User: How does a nanobody grip a small helical surface where greasy side chains lie among charged ones? It has to cover the hydrocarbon without stranding a charge away from water. My target is a bacterial YcfA-like protein.

Target sequence: MTKIDKLIARLLAKPKDLTFDELVAIFKSFGFEVGNKGKTSGSRVEFYSEELDISFYTHKPHPSSIVKSYVIKEVIVFLKEKELL

Starting nanobody: EVQLVESGGGLVQPGGSLRLSCTASGMINRIIVMGWYRQAPGNQRELAATILSDGSPNYADSVKGRFTISRDKNTVYLQMNSLKPEDTAVYYCHLLERLSAIRVASYWGQGTQVTVSS

This is the structural model for those sequences.
């Protein structure tokens, strides 16, 4: 059982302590690239899949590294709608 | 195509027990997690209990100490003890499998009704 398999299983449990680095690892496991996009510097993040030509936008959590619950829910919905999950 | 068949639901009095089972059939590459989600009327579907392929269980706080999940190959079981009216829901079997380096797939059963009522 791989580390990324455990992370994906954890995402589906809607955890309260998922870090932004863990979220990045999850998106990378689905073939997404991560970068800064947007009108404000620093916090805006785009997860982009070149293969599927789709993007998910969010903001880096501040001041903590913990991803907020509503973002977890949005990520799960996005991945299911795109048939990745 | 993976198919999940649940059984074991029913009507039980508070304090009673039920044992759910779910068997996965079809071509399955590599199971990541199997488990049970539940949905009460007017609520979103929520995790009740899951078990990773390495045997590690995970429980919702509301069921810890009362529910026990176990797995034997492609069959997952949920022993539900000390049932409460709040446990009334449709229980859905879930399986997550690894298809490739960048793909997973999620499968759901049709659900089995659990009703806890005096």
């Amino acid at each position: 059982m791989t580390k990324i398999d455990k992370l994906i299983a954890r995402l589906l449990a809607k955890p309260k302590d998922l870090t932004f680095d863990e979220l990045v690892a999850i998106f990378k496991s689905f073939g997404f690239e991560v970068g800064n996009k947007g009108k404000t510097s620093g916090s805006r993040v785009e997860f982009y899949s070149e293969e599927l030509d789709i993007s998910f936008y969010t903001h880096k959590p501040h001041p903590s590294s913990i991803v907020k619950s509503y973002v977890i829910k949005e990520v799960i919905v996005f991945l299911k709608e795109k048939e990745l999950l | 195509e993976v198919q999940l068949v649940e059984s074991g639901g029913g009507l039980v009095q508070p304090g009673g027990s039920l044992r759910l089972s779910c068997t996965a059939s079809g071509m399955i590459n590599r199971i990541i997690v199997m488990g049970w989600y539940r949905q009460a009327p007017g609520n979103q579907r929520e995790l009740a209990a899951t078990i990773l392929s390495d045997g590690s269980p995970n429980y919702a706080d509301s069921v810890k100490g009362r529910f026990t999940i176990s797995r034997d190959k492609n069959t997952v079981y949920l022993q539900m003890n000390s049932l409460k009216p709040e446990d009334t829901a449709v229980y859905y079997c879930h399986l997550l499998e690894r298809l490739s380096a960048i793909r997973v797939a999620s499968y759901w059963g049709q659900g089995t009704q659990v009703t806890v009522s005096s």

Advisor: The starting model pairs the binder's Arg30 and Arg98 with the target's Asp5, and its Asp54 with the target's Lys6, while the CDR3 loop covers the target's Leu12, Phe30 and Leu85. Numbering is sequential along each chain, not by an antibody scheme. All structures and binding effects here are computed, and none has been tested experimentally.

User: The binder's Ile32 in CDR1 rests on the target's Met1 and Asp5, and Asp54 in CDR2 pairs with Lys6. In the model, do Ile32 to His and Asp54 to Asn tighten or loosen the complex?

Advisor: They loosen it greatly, leaving no reliable pose. Losing a charge pair or making a greasy contact polar could each be responsible. The starting design remains the incumbent, our best so far.

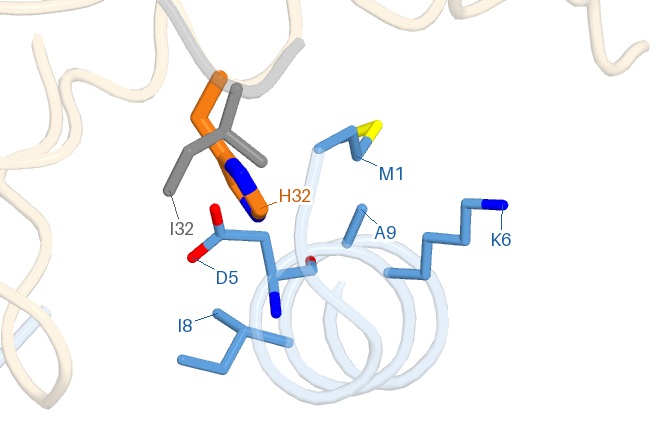
Ile32 to His, overlaid on the earlier pose near the target's Met1 and Asp5, with the old side chain gray, the new orange and target residues blue. Dashes in these pictures mark polar contacts in a single prediction; only those that persist from model to model count as bonds in the text.

User: In CDR3, Ile102 and Val104 both touch the target's Phe30, and Val104 also meets Leu85. Do Ile102 to Leu and Val104 to Asn improve predicted affinity?

Advisor: No, it drops sharply, and no convincing complex forms. I suspect the polar asparagine suits this oily patch poorly, though the leucine may contribute.

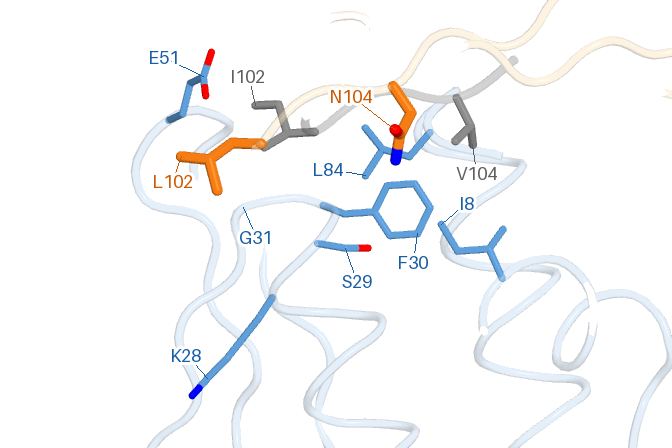
Ile102 to Leu and Val104 to Asn near the target's Ile8 and Phe30.

User: Arg98 in CDR3 forms a salt bridge with the target's Asp5. Tell me whether Arg98 to Gly leaves modelled binding better or worse.

Advisor: Neither; it looks about equal, so the incumbent stays. Glycine makes no lasting contact and the binder docks differently, so this says little about the bridge's value in the original pose.

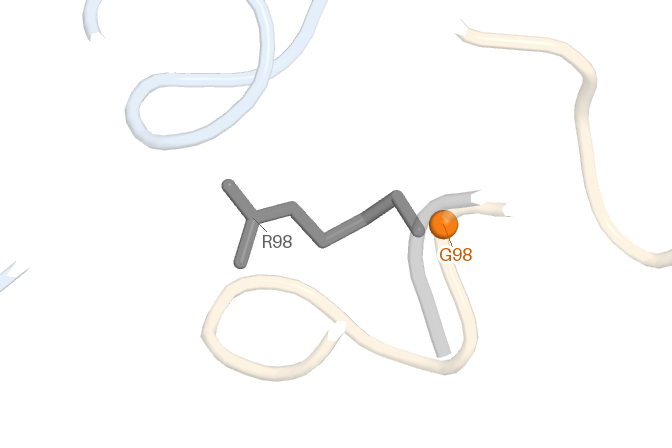
Arg98 to Gly, with the old binder overlaid on the new pose and no target residue close enough to draw.

User: Ile32 lies against the target's Met1 and Asp5, while Ser106 in CDR3 grazes Leu85. Is predicted binding gained or reduced with Ile32 to Leu and Ser106 to Asp?

Advisor: Neither; it is essentially unchanged, and neither mutation is kept. Leu32 retains only the Asp5 contact, while Asp106 meets the target's Leu12 and pairs with Lys80. A loss and a gain may be cancelling.

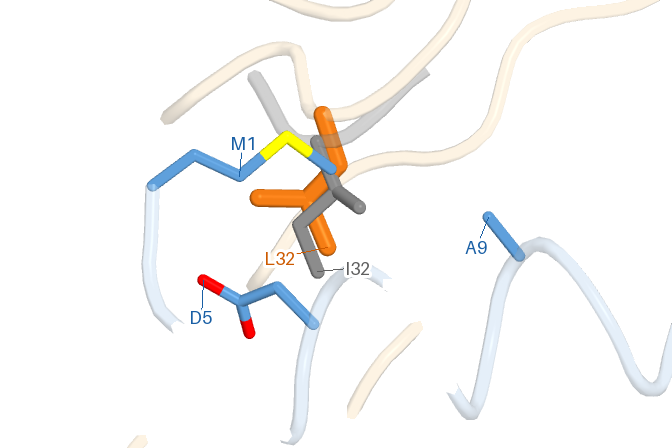
Ile32 to Leu beside the target's Met1, Asp5 and Ala9.

User: Back at the target's Phe30, which both residues touch, do Ile102 to Met and Val104 to Tyr tighten or loosen the modelled complex?

Advisor: They tighten it, making this the incumbent. Met102 covers the target's Phe30 and Gly31. Tyr104 lies against Asp5, Ile8, Phe30 and Leu85, hydrogen-bonds to Asp5, and pairs its backbone with that of Leu84. Fuller coverage of the hydrophobic patch probably helps, though the credit belongs to the pair.

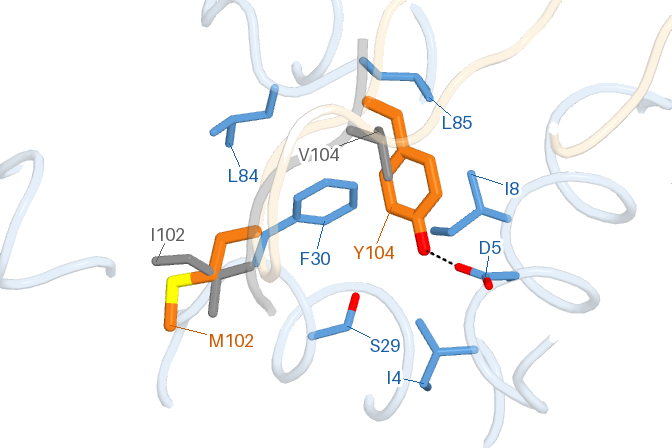
Ile102 to Met and Val104 to Tyr among the target's Asp5, Ile8, Phe30 and Leu85.

User: Leu96 in CDR3 sits on the target's Ile8 and Leu12. Does Leu96 to Tyr improve predicted affinity?

Advisor: No, it falls steeply, with no trustworthy pose. The space against this helix probably cannot take a rigid ring with a polar tip.

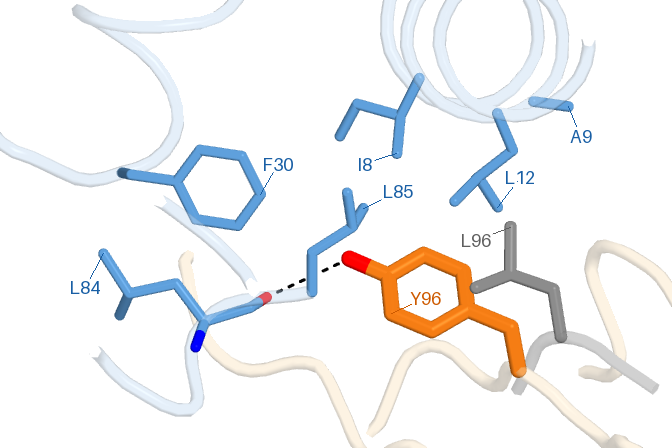
Leu96 to Tyr near the target's Ile8, Ala9 and Leu12.

User: In CDR1, Arg30 pairs with the target's Asp5, and Ile32 touches Met1 and Asp5. Do Arg30 to Thr and Ile32 to Tyr leave modelled binding better or worse?

Advisor: Much worse; the binder finds no dependable placement. Threonine cannot form the salt bridge and tyrosine may crowd the helix, but the two effects cannot be separated.

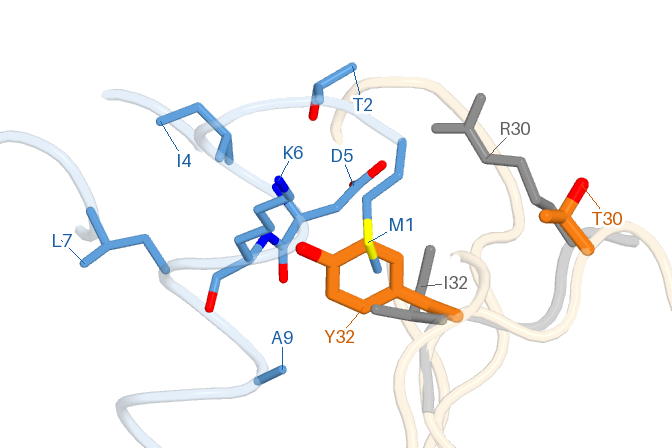
Arg30 to Thr and Ile32 to Tyr, overlaid on the earlier pose near the target's Met1 and Asp5.

User: Tyr104 spans the target's hydrophobic patch and hydrogen-bonds to Asp5. Is predicted binding gained or reduced with Tyr104 to Met?

Advisor: Neither; it holds level, and tyrosine stays. Methionine gives up Asp5 but still covers Ile8, Phe30 and Leu85, with backbone bonds to Leu84 and Leu85. Neither the ring nor its hydroxyl seems essential.

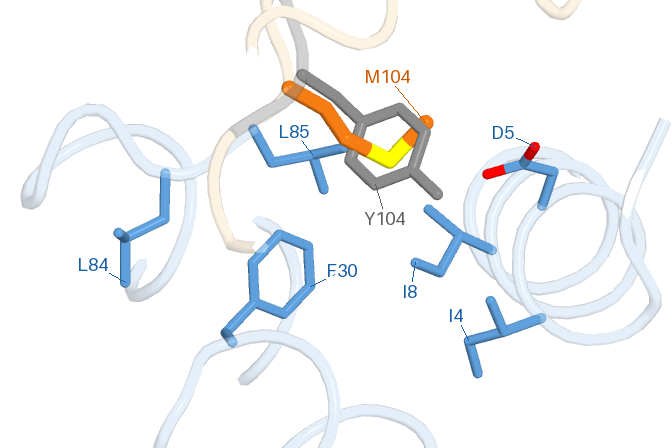
Tyr104 to Met among the target's Ile8, Phe30 and Leu85.

User: In CDR1, Asn29 has no steady partner and Val33 touches the target's Ala9. Do Asn29 to Gly and Val33 to Ala tighten or loosen the modelled complex?

Advisor: They tighten it, and both join the incumbent. Gly29 still has no partner and Ala33 only brushes Ala9, but the binder's framework Tyr37 now meets the target's Leu12 and Ala13, hydrogen-bonding to the latter's backbone. Smaller residues may let the binder settle closer.

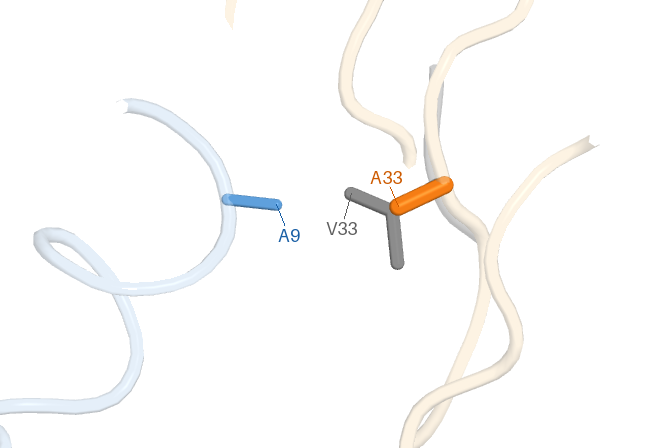
Val33 to Ala beside the target's Ala9.

User: Arg98 now bonds to the target's Thr2 as well as Asp5, and Ser106 still grazes Leu85. Do Arg98 to Gln and Ser106 to Leu improve predicted affinity?

Advisor: No, it drops heavily. Leu106 reaches Leu12 and Leu85, but Gln98 hardly meets Asp5, and the binder's framework loses its packing on Leu12 and Ala13. Leucine may wedge the framework away, or the charge may matter in this pose.

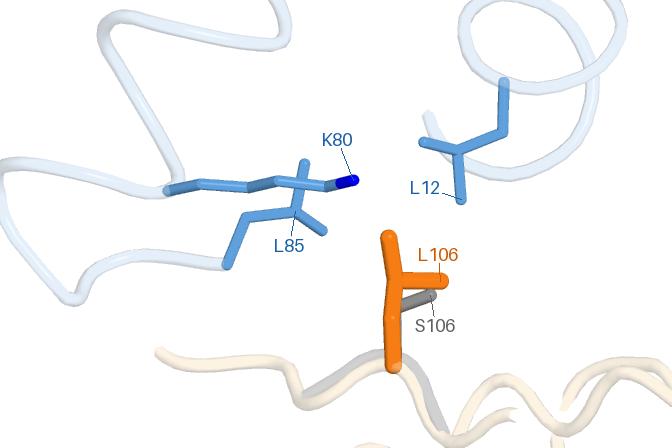
Ser106 to Leu near the target's Leu12, Lys80 and Leu85.

User: Arg103 in CDR3 hydrogen-bonds to the backbone of the target's Glu83, and Tyr104 to Asp5. Do Arg103 to Lys and Tyr104 to Phe leave modelled binding better or worse?

Advisor: Neither; it is about equal, so the incumbent stands. Both hydrogen bonds go, but Phe104 keeps the packing and the backbone bond to Leu84, which apparently matter more.

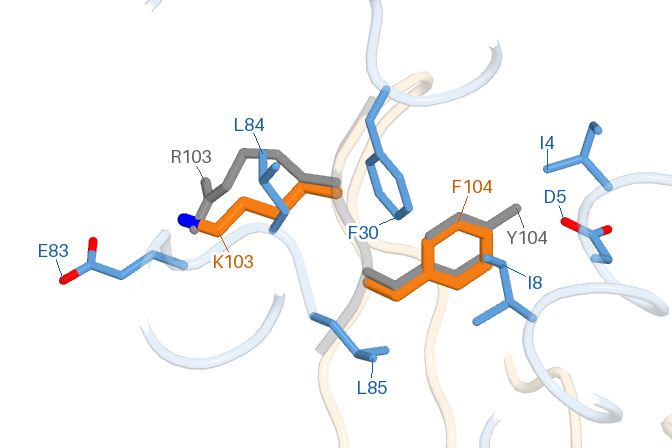
Arg103 to Lys and Tyr104 to Phe near the target's Phe30, Glu83 and Leu84.

User: In CDR2, Leu52 skims the target's Met1, Lys6 and Ala9, while Asp54 touches Met1 and pairs with Lys6. Is predicted binding gained or reduced with Leu52 to Tyr and Asp54 to Glu?

Advisor: Reduced. Tyr52 packs more fully and Glu54 keeps the bridge, but the binder's Tyr37 and Arg98 lose their hydrogen bonds to Ala13 and Thr2. The added bulk may shift the whole binder.

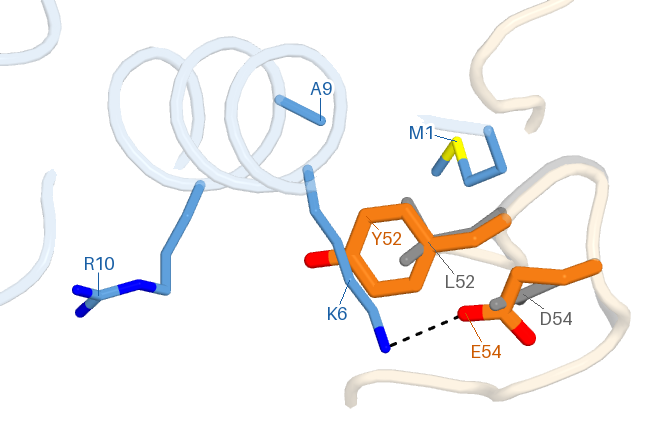
Leu52 to Tyr and Asp54 to Glu near the target's Met1, Lys6 and Ala9.

User: Leu96 covers the target's Ile8, Ala9 and Leu12, and Tyr104 reaches from Asp5 to Leu85. Do Leu96 to Met and Tyr104 to Trp tighten or loosen the modelled complex?

Advisor: They loosen it. Met96 keeps the same partners, while Trp104 picks up Ile4 and Ser29 but leaves Leu85. Tryptophan may be oversized, or methionine may fit less snugly than leucine.

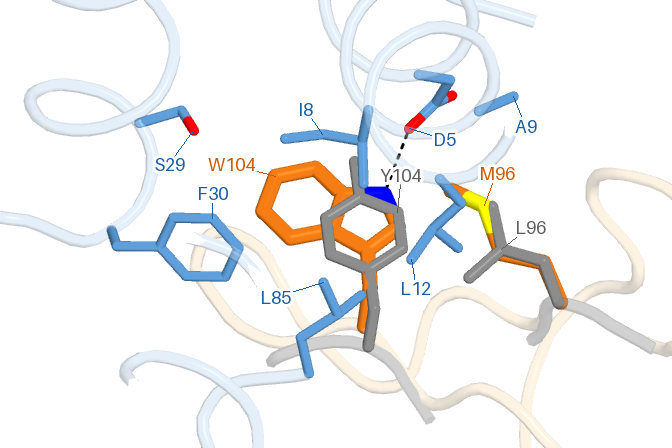
Leu96 to Met and Tyr104 to Trp near the target's Ile8, Leu12 and Phe30.

User: Met102 touches the target's Phe30 and Gly31, beside Tyr104 on the hydrophobic patch. Do the reversions Met102 to Ile and Tyr104 to Val improve predicted affinity?

Advisor: No, it drops a long way. Ile102 loses Gly31 and Val104 loses Asp5. Since Met104 also lacks the Asp5 contact at no cost, the likelier cause is that these shorter, branched side chains fill the patch less well.

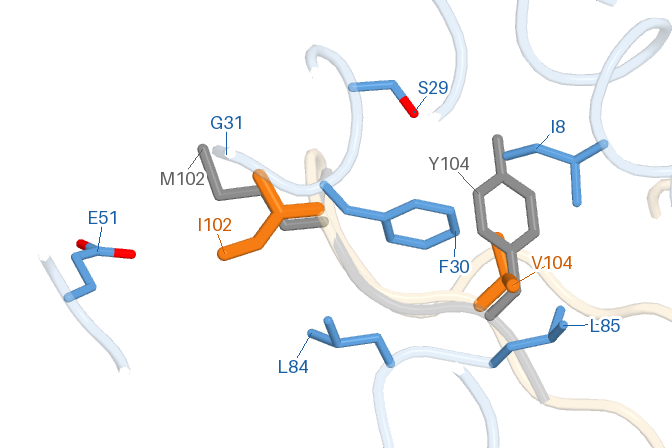
Met102 to Ile and Tyr104 to Val near the target's Ile8, Phe30 and Leu85.

User: Ser53 in CDR2 brushes the target's Met1, and Arg98 holds Thr2 and Asp5. Do Ser53 to Phe and Arg98 to Lys leave modelled binding better or worse?

Advisor: Neither; it looks much the same, and neither is adopted. Phe53 still only brushes Met1. Lys98 loses Thr2 but keeps the Asp5 bridge, so either positive side chain seems to serve.

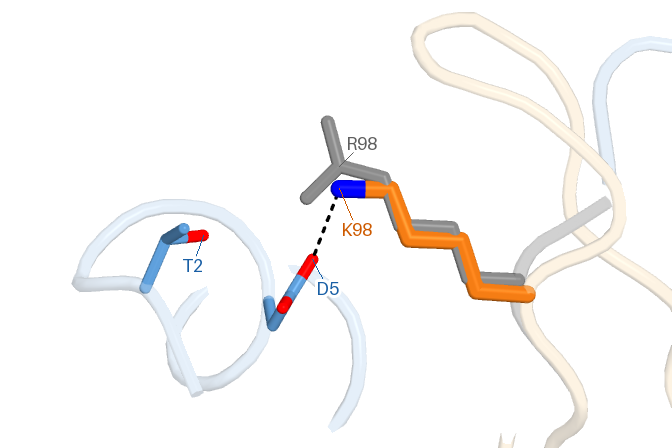
Arg98 to Lys beside the target's Thr2 and Asp5.

User: Ser106 still makes just a glancing contact with the target's Leu85. Is predicted binding gained or reduced with Ser106 to Asp alone?

Advisor: Gained, and this becomes the incumbent. Asp106 lies against Leu12 and forms a salt bridge with Lys80, which probably outweighs some packing lost elsewhere. Its earlier neutral showing may reflect the accompanying Leu32 or the different background.

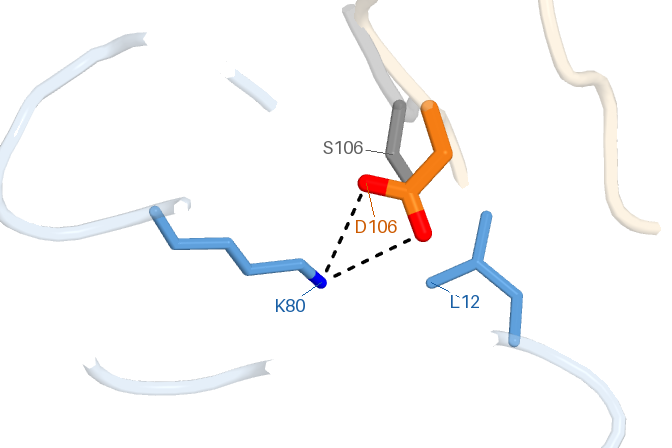
Ser106 to Asp beside the target's Leu12 and Lys80.

User: Arg30 pairs with the target's Asp5, and Ile32 rests against it. Do Arg30 to Lys and Ile32 to Met tighten or loosen the modelled complex?

Advisor: They loosen it. Met32 still touches Asp5, but Lys30 finds no stable partner, and the binder's Arg98 lets go of Thr2. Arginine's longer reach may be needed here, though methionine could share the blame.

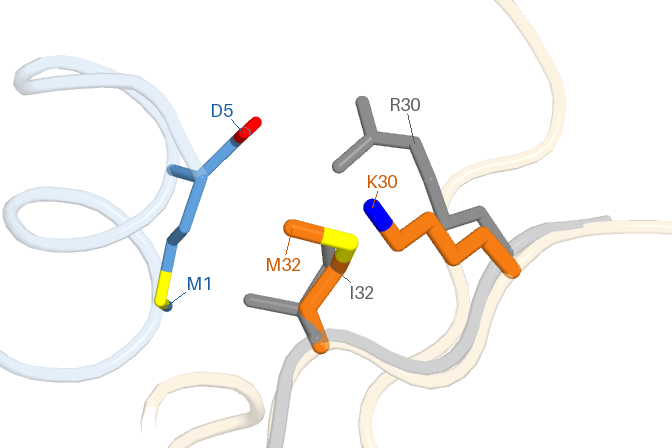
Arg30 to Lys and Ile32 to Met near the target's Met1 and Asp5.

User: Which design is best overall, and what does this target want?

Advisor: The best carries Asn29 to Gly, Val33 to Ala, Ile102 to Met, Val104 to Tyr and Ser106 to Asp. It is predicted to bind far better than the start, with a confidently modelled interface.

Final nanobody: EVQLVESGGGLVQPGGSLRLSCTASGMIGRIIAMGWYRQAPGNQRELAATILSDGSPNYADSVKGRFTISRDKNTVYLQMNSLKPEDTAVYYCHLLERLSAMRYADYWGQGTQVTVSS

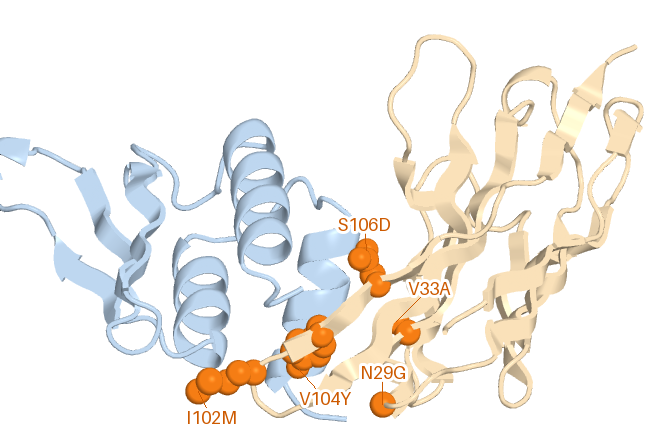
The whole final complex, with the target pale blue, the binder pale orange and side chains that differ from the start as orange spheres.

The predictions favor a well-filled hydrophobic center. Over the target's Ile8 and Phe30, that means Met102 with Tyr, Phe or Met at binder position 104, whose backbone pairs with the target's Leu84. Leu96 suits the target's Ile8, Ala9 and Leu12, and the small Gly29 and Ala33 together accompany closer framework contact.

Around that center they favor complementary charges: the binder's Arg30 and a positive residue at 98 for the target's Asp5, Asp54 for Lys6, and Asp106 for Lys80. They disfavor tyrosine at 96. With less certainty, since these mutations come in pairs, they also argue against Val, Asn or Trp at 104, rings at 32 or 52, leucine at 106, and replacing Arg30.